# Mutating a minibinder against an HTH lysR-type domain-containing protein

The target is a bacterial HTH lysR-type domain-containing protein.

Target sequence: MNPHARKIVRIGIPIGDHYAMGPGKADLLEAIAETGSISAAGRALGMSYRRAWLLVDEMNKCFREPLVQARLGGAKGGGAQVTELGMEALKRYRALQAQAWDAVRHALKEYGRLLAPADEFTPRRAEPLD

Starting binder: MPLTPENALENAVNDYARDGLELMEKNGISMDEAIAKIMAEASEEDGLPPGVDLEDFERALREKLEELLA

Structure prediction before any mutation:
Amino acid sequence: MNPHARKIVRIGIPIGDHYAMGPGKADLLEAIAETGSISAAGRALGMSYRRAWLLVDEMNKCFREPLVQARLGGAKGGGAQVTELGMEALKRYRALQAQAWDAVRHALKEYGRLLAPADEFTPRRAEPLD
Amino acid sequence: MPLTPENALENAVNDYARDGLELMEKNGISMDEAIAKIMAEASEEDGLPPGVDLEDFERALREKLEELLA
Repeated sequence: MNPHARKIVRIGIPIGDHYAMGPGKADLLEAIAETGSISAAGRALGMSYRRAWLLVDEMNKCFREPLVQARLGGAKGGGAQVTELGMEALKRYRALQAQAWDAVRHALKEYGRLLAPADEFTPRRAEPLD
Repeated sequence: MPLTPENALENAVNDYARDGLELMEKNGISMDEAIAKIMAEASEEDGLPPGVDLEDFERALREKLEELLA
């Protein structure tokens, strides 16, 4: 999937007044799958363990079965693992983002004609020579 | 295993113990250095789940890492 698509296509999957899945939760699932722990995943995404833990808790309550579970301790300690349902939810969410991007990318380009050129708006001055 | 408030201390300790082992391996740092990095994160205002005592967490984390490295 185009990296810009993940940044631009921010779809929330609603459940009641909450979002069961969204870009942040999908990124967290992916990071947990890659790192094997909630703390390492949170660090990779710039969020605290508490914040990541709360997002996991919320996802696990929104779905029919948990998406993330604590790993029992062993030679490498405990950590966390993404369940089979969690991997399926992530896969389907990424597919949804890709489909939405394909459907809107040309319209987004046309909308961009309404915007000032990137070099003419007032950017932060931290990187004027990049 | 469910991630619940009732298991918050145990879950955090087990999760960070795995993280700590990987920090030690990846960065070539000691257990004390890994614990210091973890405690810097955990001690921030929203670092650990509500009700998890920071002193209890550090004690349990050190004990767990010592067990895993024995």

All structures and outcomes here are computed predictions, judged at the binding interface, rather than measurements.

## 1. R18Q

The starting binder is the first template, meaning the best design so far. Its R18, in helix 1, hydrogen-bonds to the target's G36 backbone and lies against R71, G78 and G79. Is R18Q likely to make the binder stickier?

No, it is predicted to be far less sticky. No reliable complex emerges, which suggests that arginine is useful here despite the nearby positive charge of target R71.

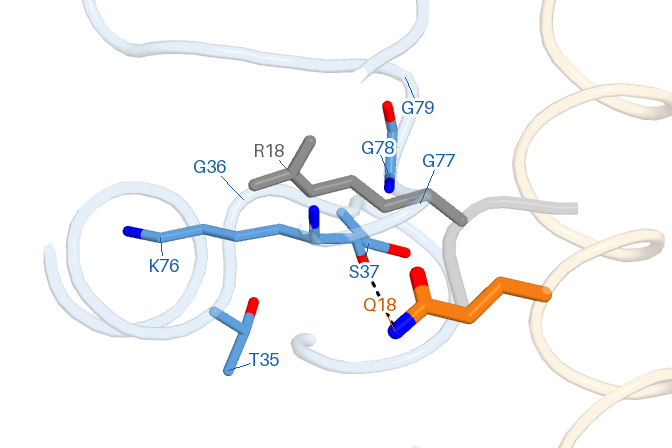
R18Q near target G36, G78 and G79, with the old side chain gray, the new one orange and target residues blue. Here and below, any dashes link polar atoms that lie close in one sampled model; the text goes by what most predictions agree on, which may be fewer bonds.

## 2. D15I and L23I

In helix 1, binder D15 hydrogen-bonds to target S39 and the backbone of I38 and S39, while binder L23 has no stable target contact. Do D15I and L23I damage binding?

They do; predicted binding suffers badly, and the binder cannot be placed with confidence. Isoleucine's side chain cannot replace D15's hydrogen bonds, a likely cause, though L23I may contribute.

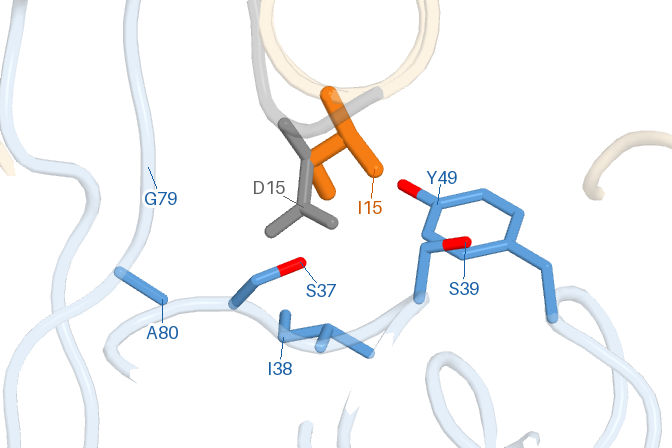
D15I beside target S37, I38, S39 and Y49.

## 3. L3W and P50W

In the binder's loops, L3 touches target I38, V68, Q69 and A70, and P50 touches target R50. Is the variant with L3W and P50W worse at binding than the template?

No, it is predicted to be about equivalent, and the template stays. W3 also reaches target W53 and V56, and W50 still meets target R50. Binder M1 and P5 lose contacts, perhaps offsetting any gain.

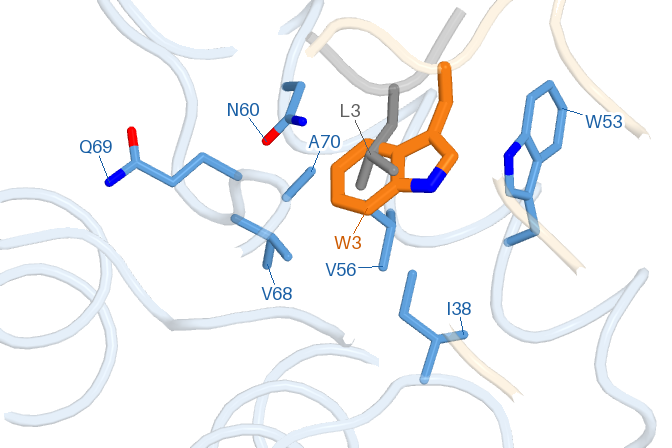
L3W among target I38, W53, V56 and V68.

## 4. L3F and R18E

Binder L3 rests on a largely nonpolar patch, and R18 lies by target R71. Are L3F and R18E likely to make the binder stickier?

No, the prediction is weaker binding. F3 gains target V56 but loses A70. E18 forms a salt bridge with target R71 and touches K76, but leaves G36, G78 and G79. The new charge pair apparently cannot cover the combined losses.

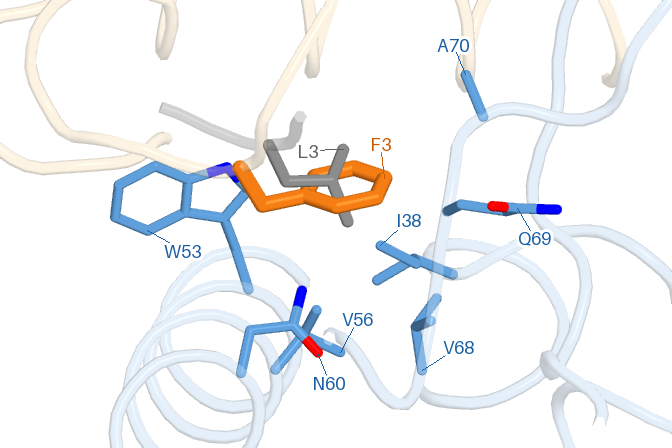
L3F among target I38, V56, V68 and Q69.

## 5. R18E and D46F

Binder R18 meets the target's glycine-rich loop at G78 and G79, and the backbone of binder loop residue D46 hydrogen-bonds to target S48. Do R18E and D46F harm binding?

They do; modelled binding drops sharply. With no dependable structure, contacts cannot show which mutation is responsible.

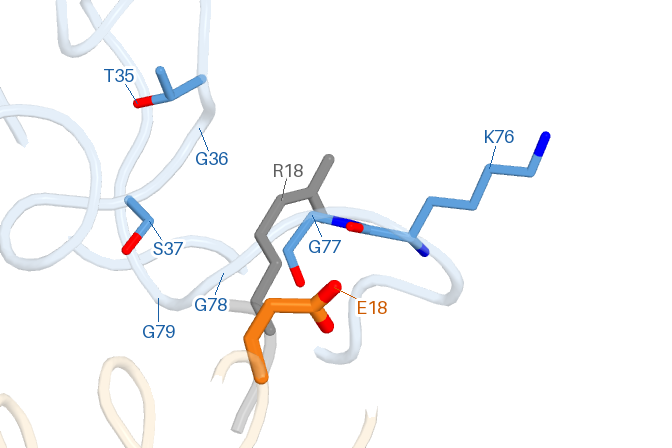
R18E near target G36, K76, G78 and G79.

## 6. L21Y and P50D

Binder L21, in helix 1, leans on target K76, and binder P50 on target R50. Does the variant with L21Y and P50D bind worse than the template?

No, it is predicted to bind better and becomes the template. Y21 stays against target K76, D50 forms a salt bridge with target R50, and binder A8 and N11 pick up target W53. The charge pairing plausibly helps, but neither mutation is tested alone.

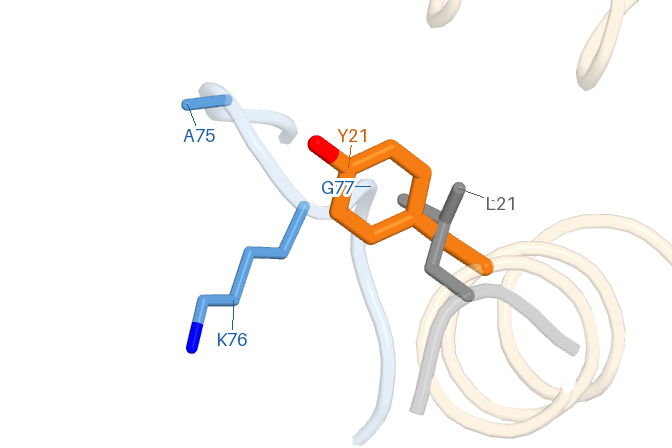
L21Y beside target A75, K76 and G77.

## 7. L3P and D19E

Binder L3 sits on the patch around target I38 and V68. In helix 1, D19 hydrogen-bonds to target S39 and pairs with R43. Are L3P and D19E likely to make the binder stickier?

No, it is expected to be much less sticky. E19 keeps both interactions, while P3 shifts to target W53 and V56, and binder N11 loses its bond to W53. Either proline's rigidity or glutamate's extra length could be costly.

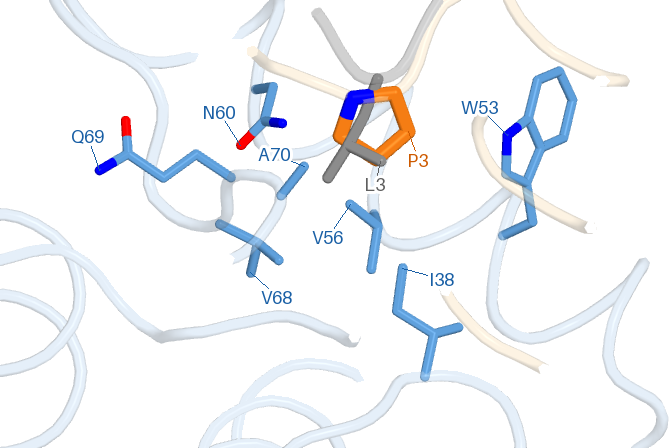
L3P near target I38, W53, V56 and V68.

## 8. M1L and R18F

The binder's terminal M1 grazes target A70, and R18 lies along target G78 and G79. Do M1L and R18F damage binding?

They do; computed binding suffers greatly. L1 remains marginal. F18 touches target G36, S37, G78 and G79, while binder N14 loses contacts with the last two. The ring may disturb the fit against that loop, though its effect is not isolated.

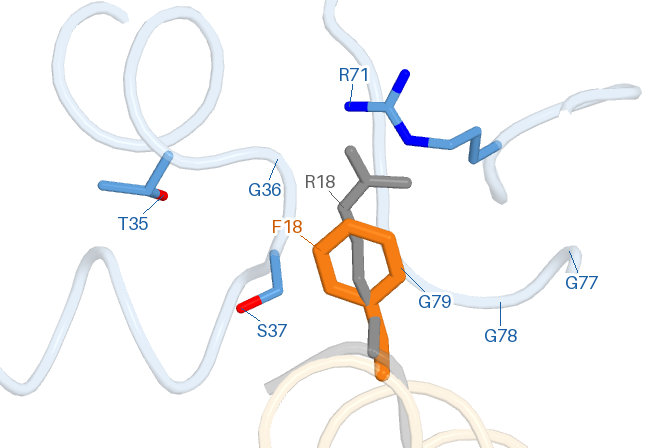
R18F among target G36, S37, G78 and G79.

## 9. L48W

Binder loop residue L48 only brushes target Y49 and R50. Is the L48W variant worse at binding than the template?

Yes, it is predicted to be far worse. W48 makes no lasting target contact, binder A8 and N11 lose target W53, and binder A12 loses its hydrogen bond to target Y49. Leucine may help shape the binder itself.

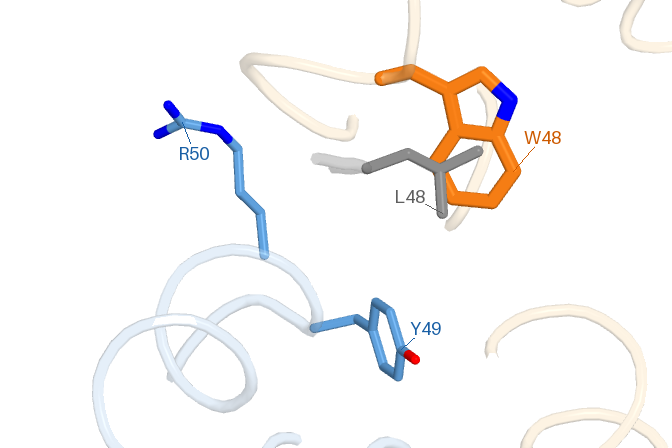
L48W near target Y49 and R50.

## 10. L48K

The template still has L48, at the fringe of target Y49 and R50. Is L48K likely to make the binder stickier?

No, it is predicted to be far less sticky. K48 is just as peripheral, and binder A8 and N11 again lose target W53. Since bulk and charge both fare poorly, this position probably needs a moderately sized nonpolar side chain.

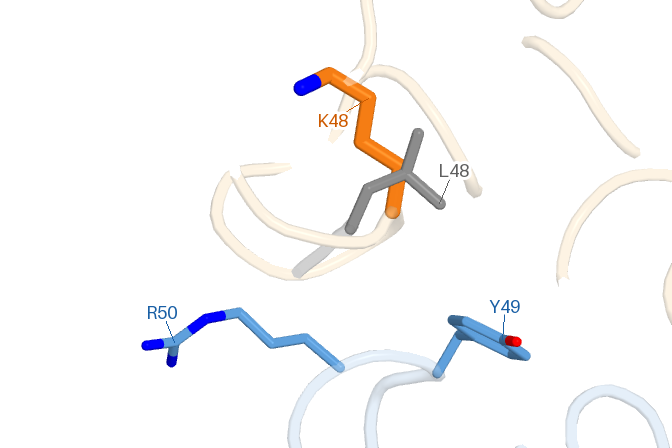
L48K near target Y49 and R50.

## 11. R18E

Binder R18 touches target G78 and G79, close to the positive R71. Does R18E alone damage binding?

It does; predicted binding suffers. E18 touches target S37, K76, G78 and G79 without pairing with R71, and binder L3 and L68 lose contacts. Relieving the apparent repulsion seems to be worth less than arginine's fit.

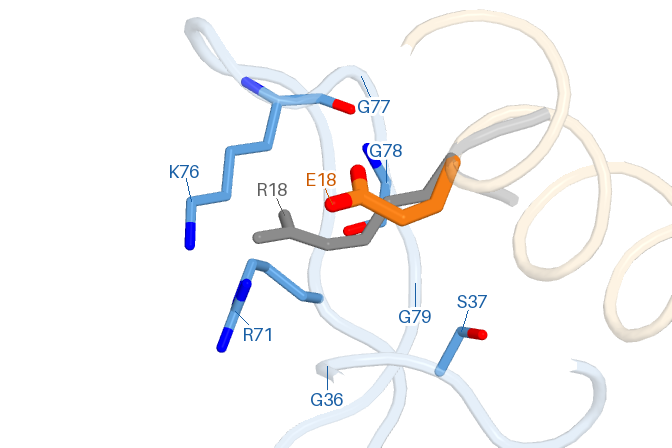
R18E among target S37, R71, K76, G78 and G79.

## 12. R18H and D50W

Binder R18 borders the target's glycine-rich loop, and D50 pairs with target R50. Is the variant with R18H and D50W worse at binding than the template?

Yes, its modelled binding is worse. H18 touches target S37, G78 and G79 and hydrogen-bonds to the G78 backbone. W50 rests on target R50 without a salt bridge. Losing either the arginine or that bridge could explain the decline.

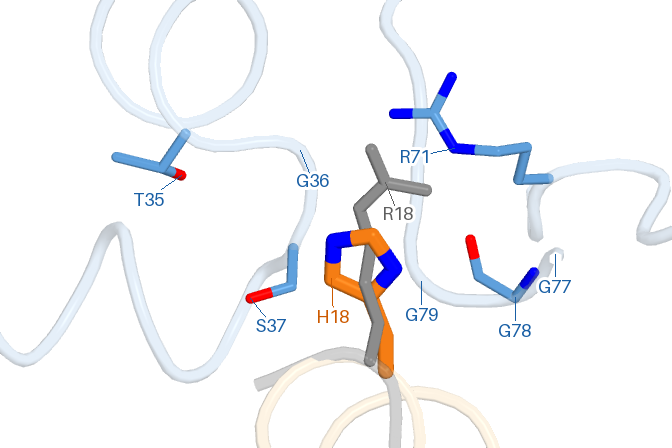
R18H beside target S37, G78 and G79.

## 13. A12L

In helix 1, binder A12 sits against target Y49 and hydrogen-bonds to it through the backbone. Is A12L likely to make the binder stickier?

No, much weaker binding is predicted. L12 still touches Y49, but the hydrogen bond disappears. A small side chain probably lets the helix approach more closely.

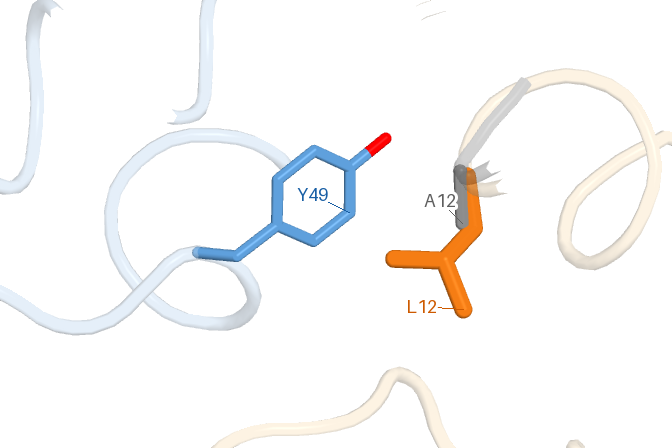
A12L beside target Y49.

## 14. L3Q

In the binder's opening loop, L3 contacts target I38, V68, Q69 and A70. Does L3Q damage binding?

It doesn't; predicted binding improves greatly, and this becomes the template. Q3 leaves that patch for target W53, which binder P5, A8 and N11 release. Binder D19 gains target A40, and binder E22 and E25 form salt bridges with target K76. The benefit may come from this wider repositioning more than from glutamine's own contact.

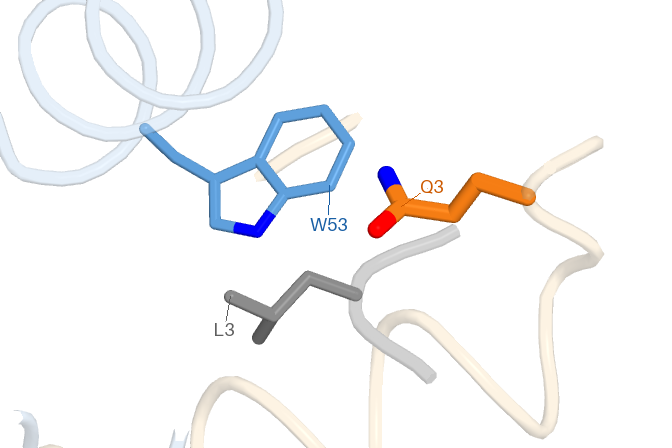
L3Q beside target W53, with the old binder laid onto the new pose.

## 15. E41K and L68Q

Binder E41, in helix 2, forms a salt bridge with target R43, while binder L68, in helix 3, touches target K76 and G77. Does the variant with E41K and L68Q bind worse than the template?

Yes, it is predicted to bind far worse. K41 loses steady contact with the target, Q68 hydrogen-bonds to the target's G77 backbone, and binder E22 loses its bridge to target K76. Placing a positive charge near R43 is a likely cost, though L68Q may share the blame.

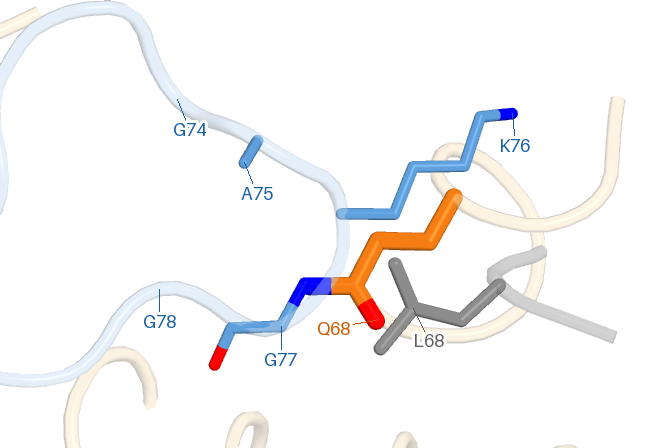
L68Q beside target K76, G77 and G78.

## 16. N14P

In helix 1, binder N14 touches target G78 and hydrogen-bonds to the G79 backbone through both its backbone and side chain. Is N14P likely to make the binder stickier?

No, it is expected to be far less sticky. P14 keeps only the backbone bond. Proline lacks asparagine's side-chain amide and may also distort the helix.

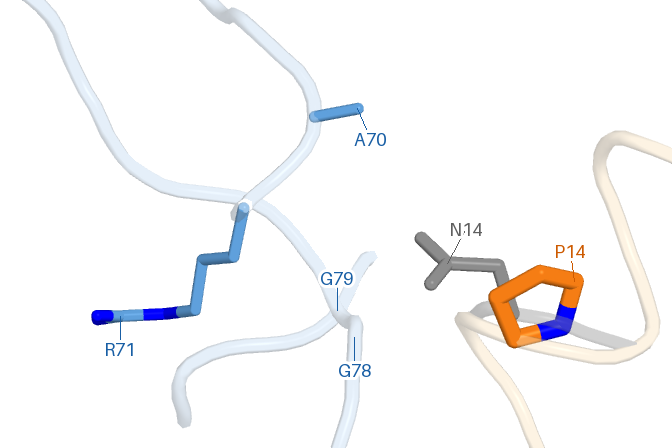
N14P near target R71, G78 and G79.

## What this target wants from a binder

The best design comes from round 14. It carries L3Q, L21Y and P50D and is predicted to bind far better than the starting binder.

Final sequence: MPQTPENALENAVNDYARDGYELMEKNGISMDEAIAKIMAEASEEDGLPDGVDLEDFERALREKLEELLA

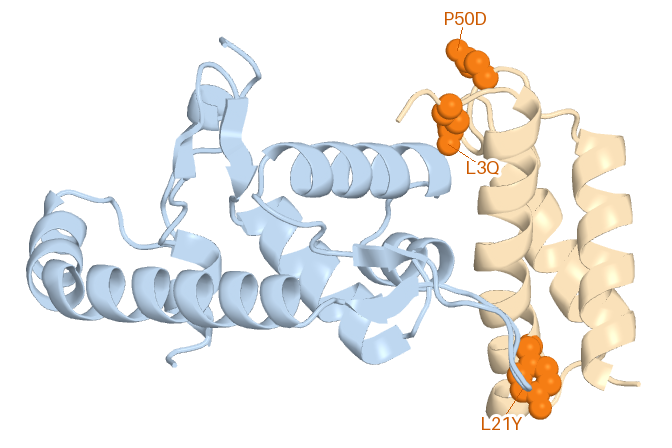
The final complex, with the target pale blue, the binder pale orange and side chains changed from the start as orange spheres.

The predictions favor an interface carried by binder helix 1. A small A12 and an aromatic Y16 meet target Y49, while D15 hydrogen-bonds at target I38 and S39. The amide of N14 and the long side chain of R18 lie against target G78 and G79. Every variant lacking R18 fares worse, despite the like charge of target R71 nearby.

Around this core, the favored design sets acidic side chains against the target's positive ones: binder D19 and E41 at target R43, E22 and E25 at target K76, and D46 at target R50. Binder Y21 also touches K76. Y21 and D50 help as a pair, although D50's salt bridge is absent from the final model.

The predictions also favor a polar glutamine at binder position 3 and leucine at 48, even though that leucine hardly meets the target. They argue against bulk at 12, proline at 14, and a bulky or positive residue at 48. Less certainly, because those mutations come in pairs, they argue against removing the acids at 15 and 41.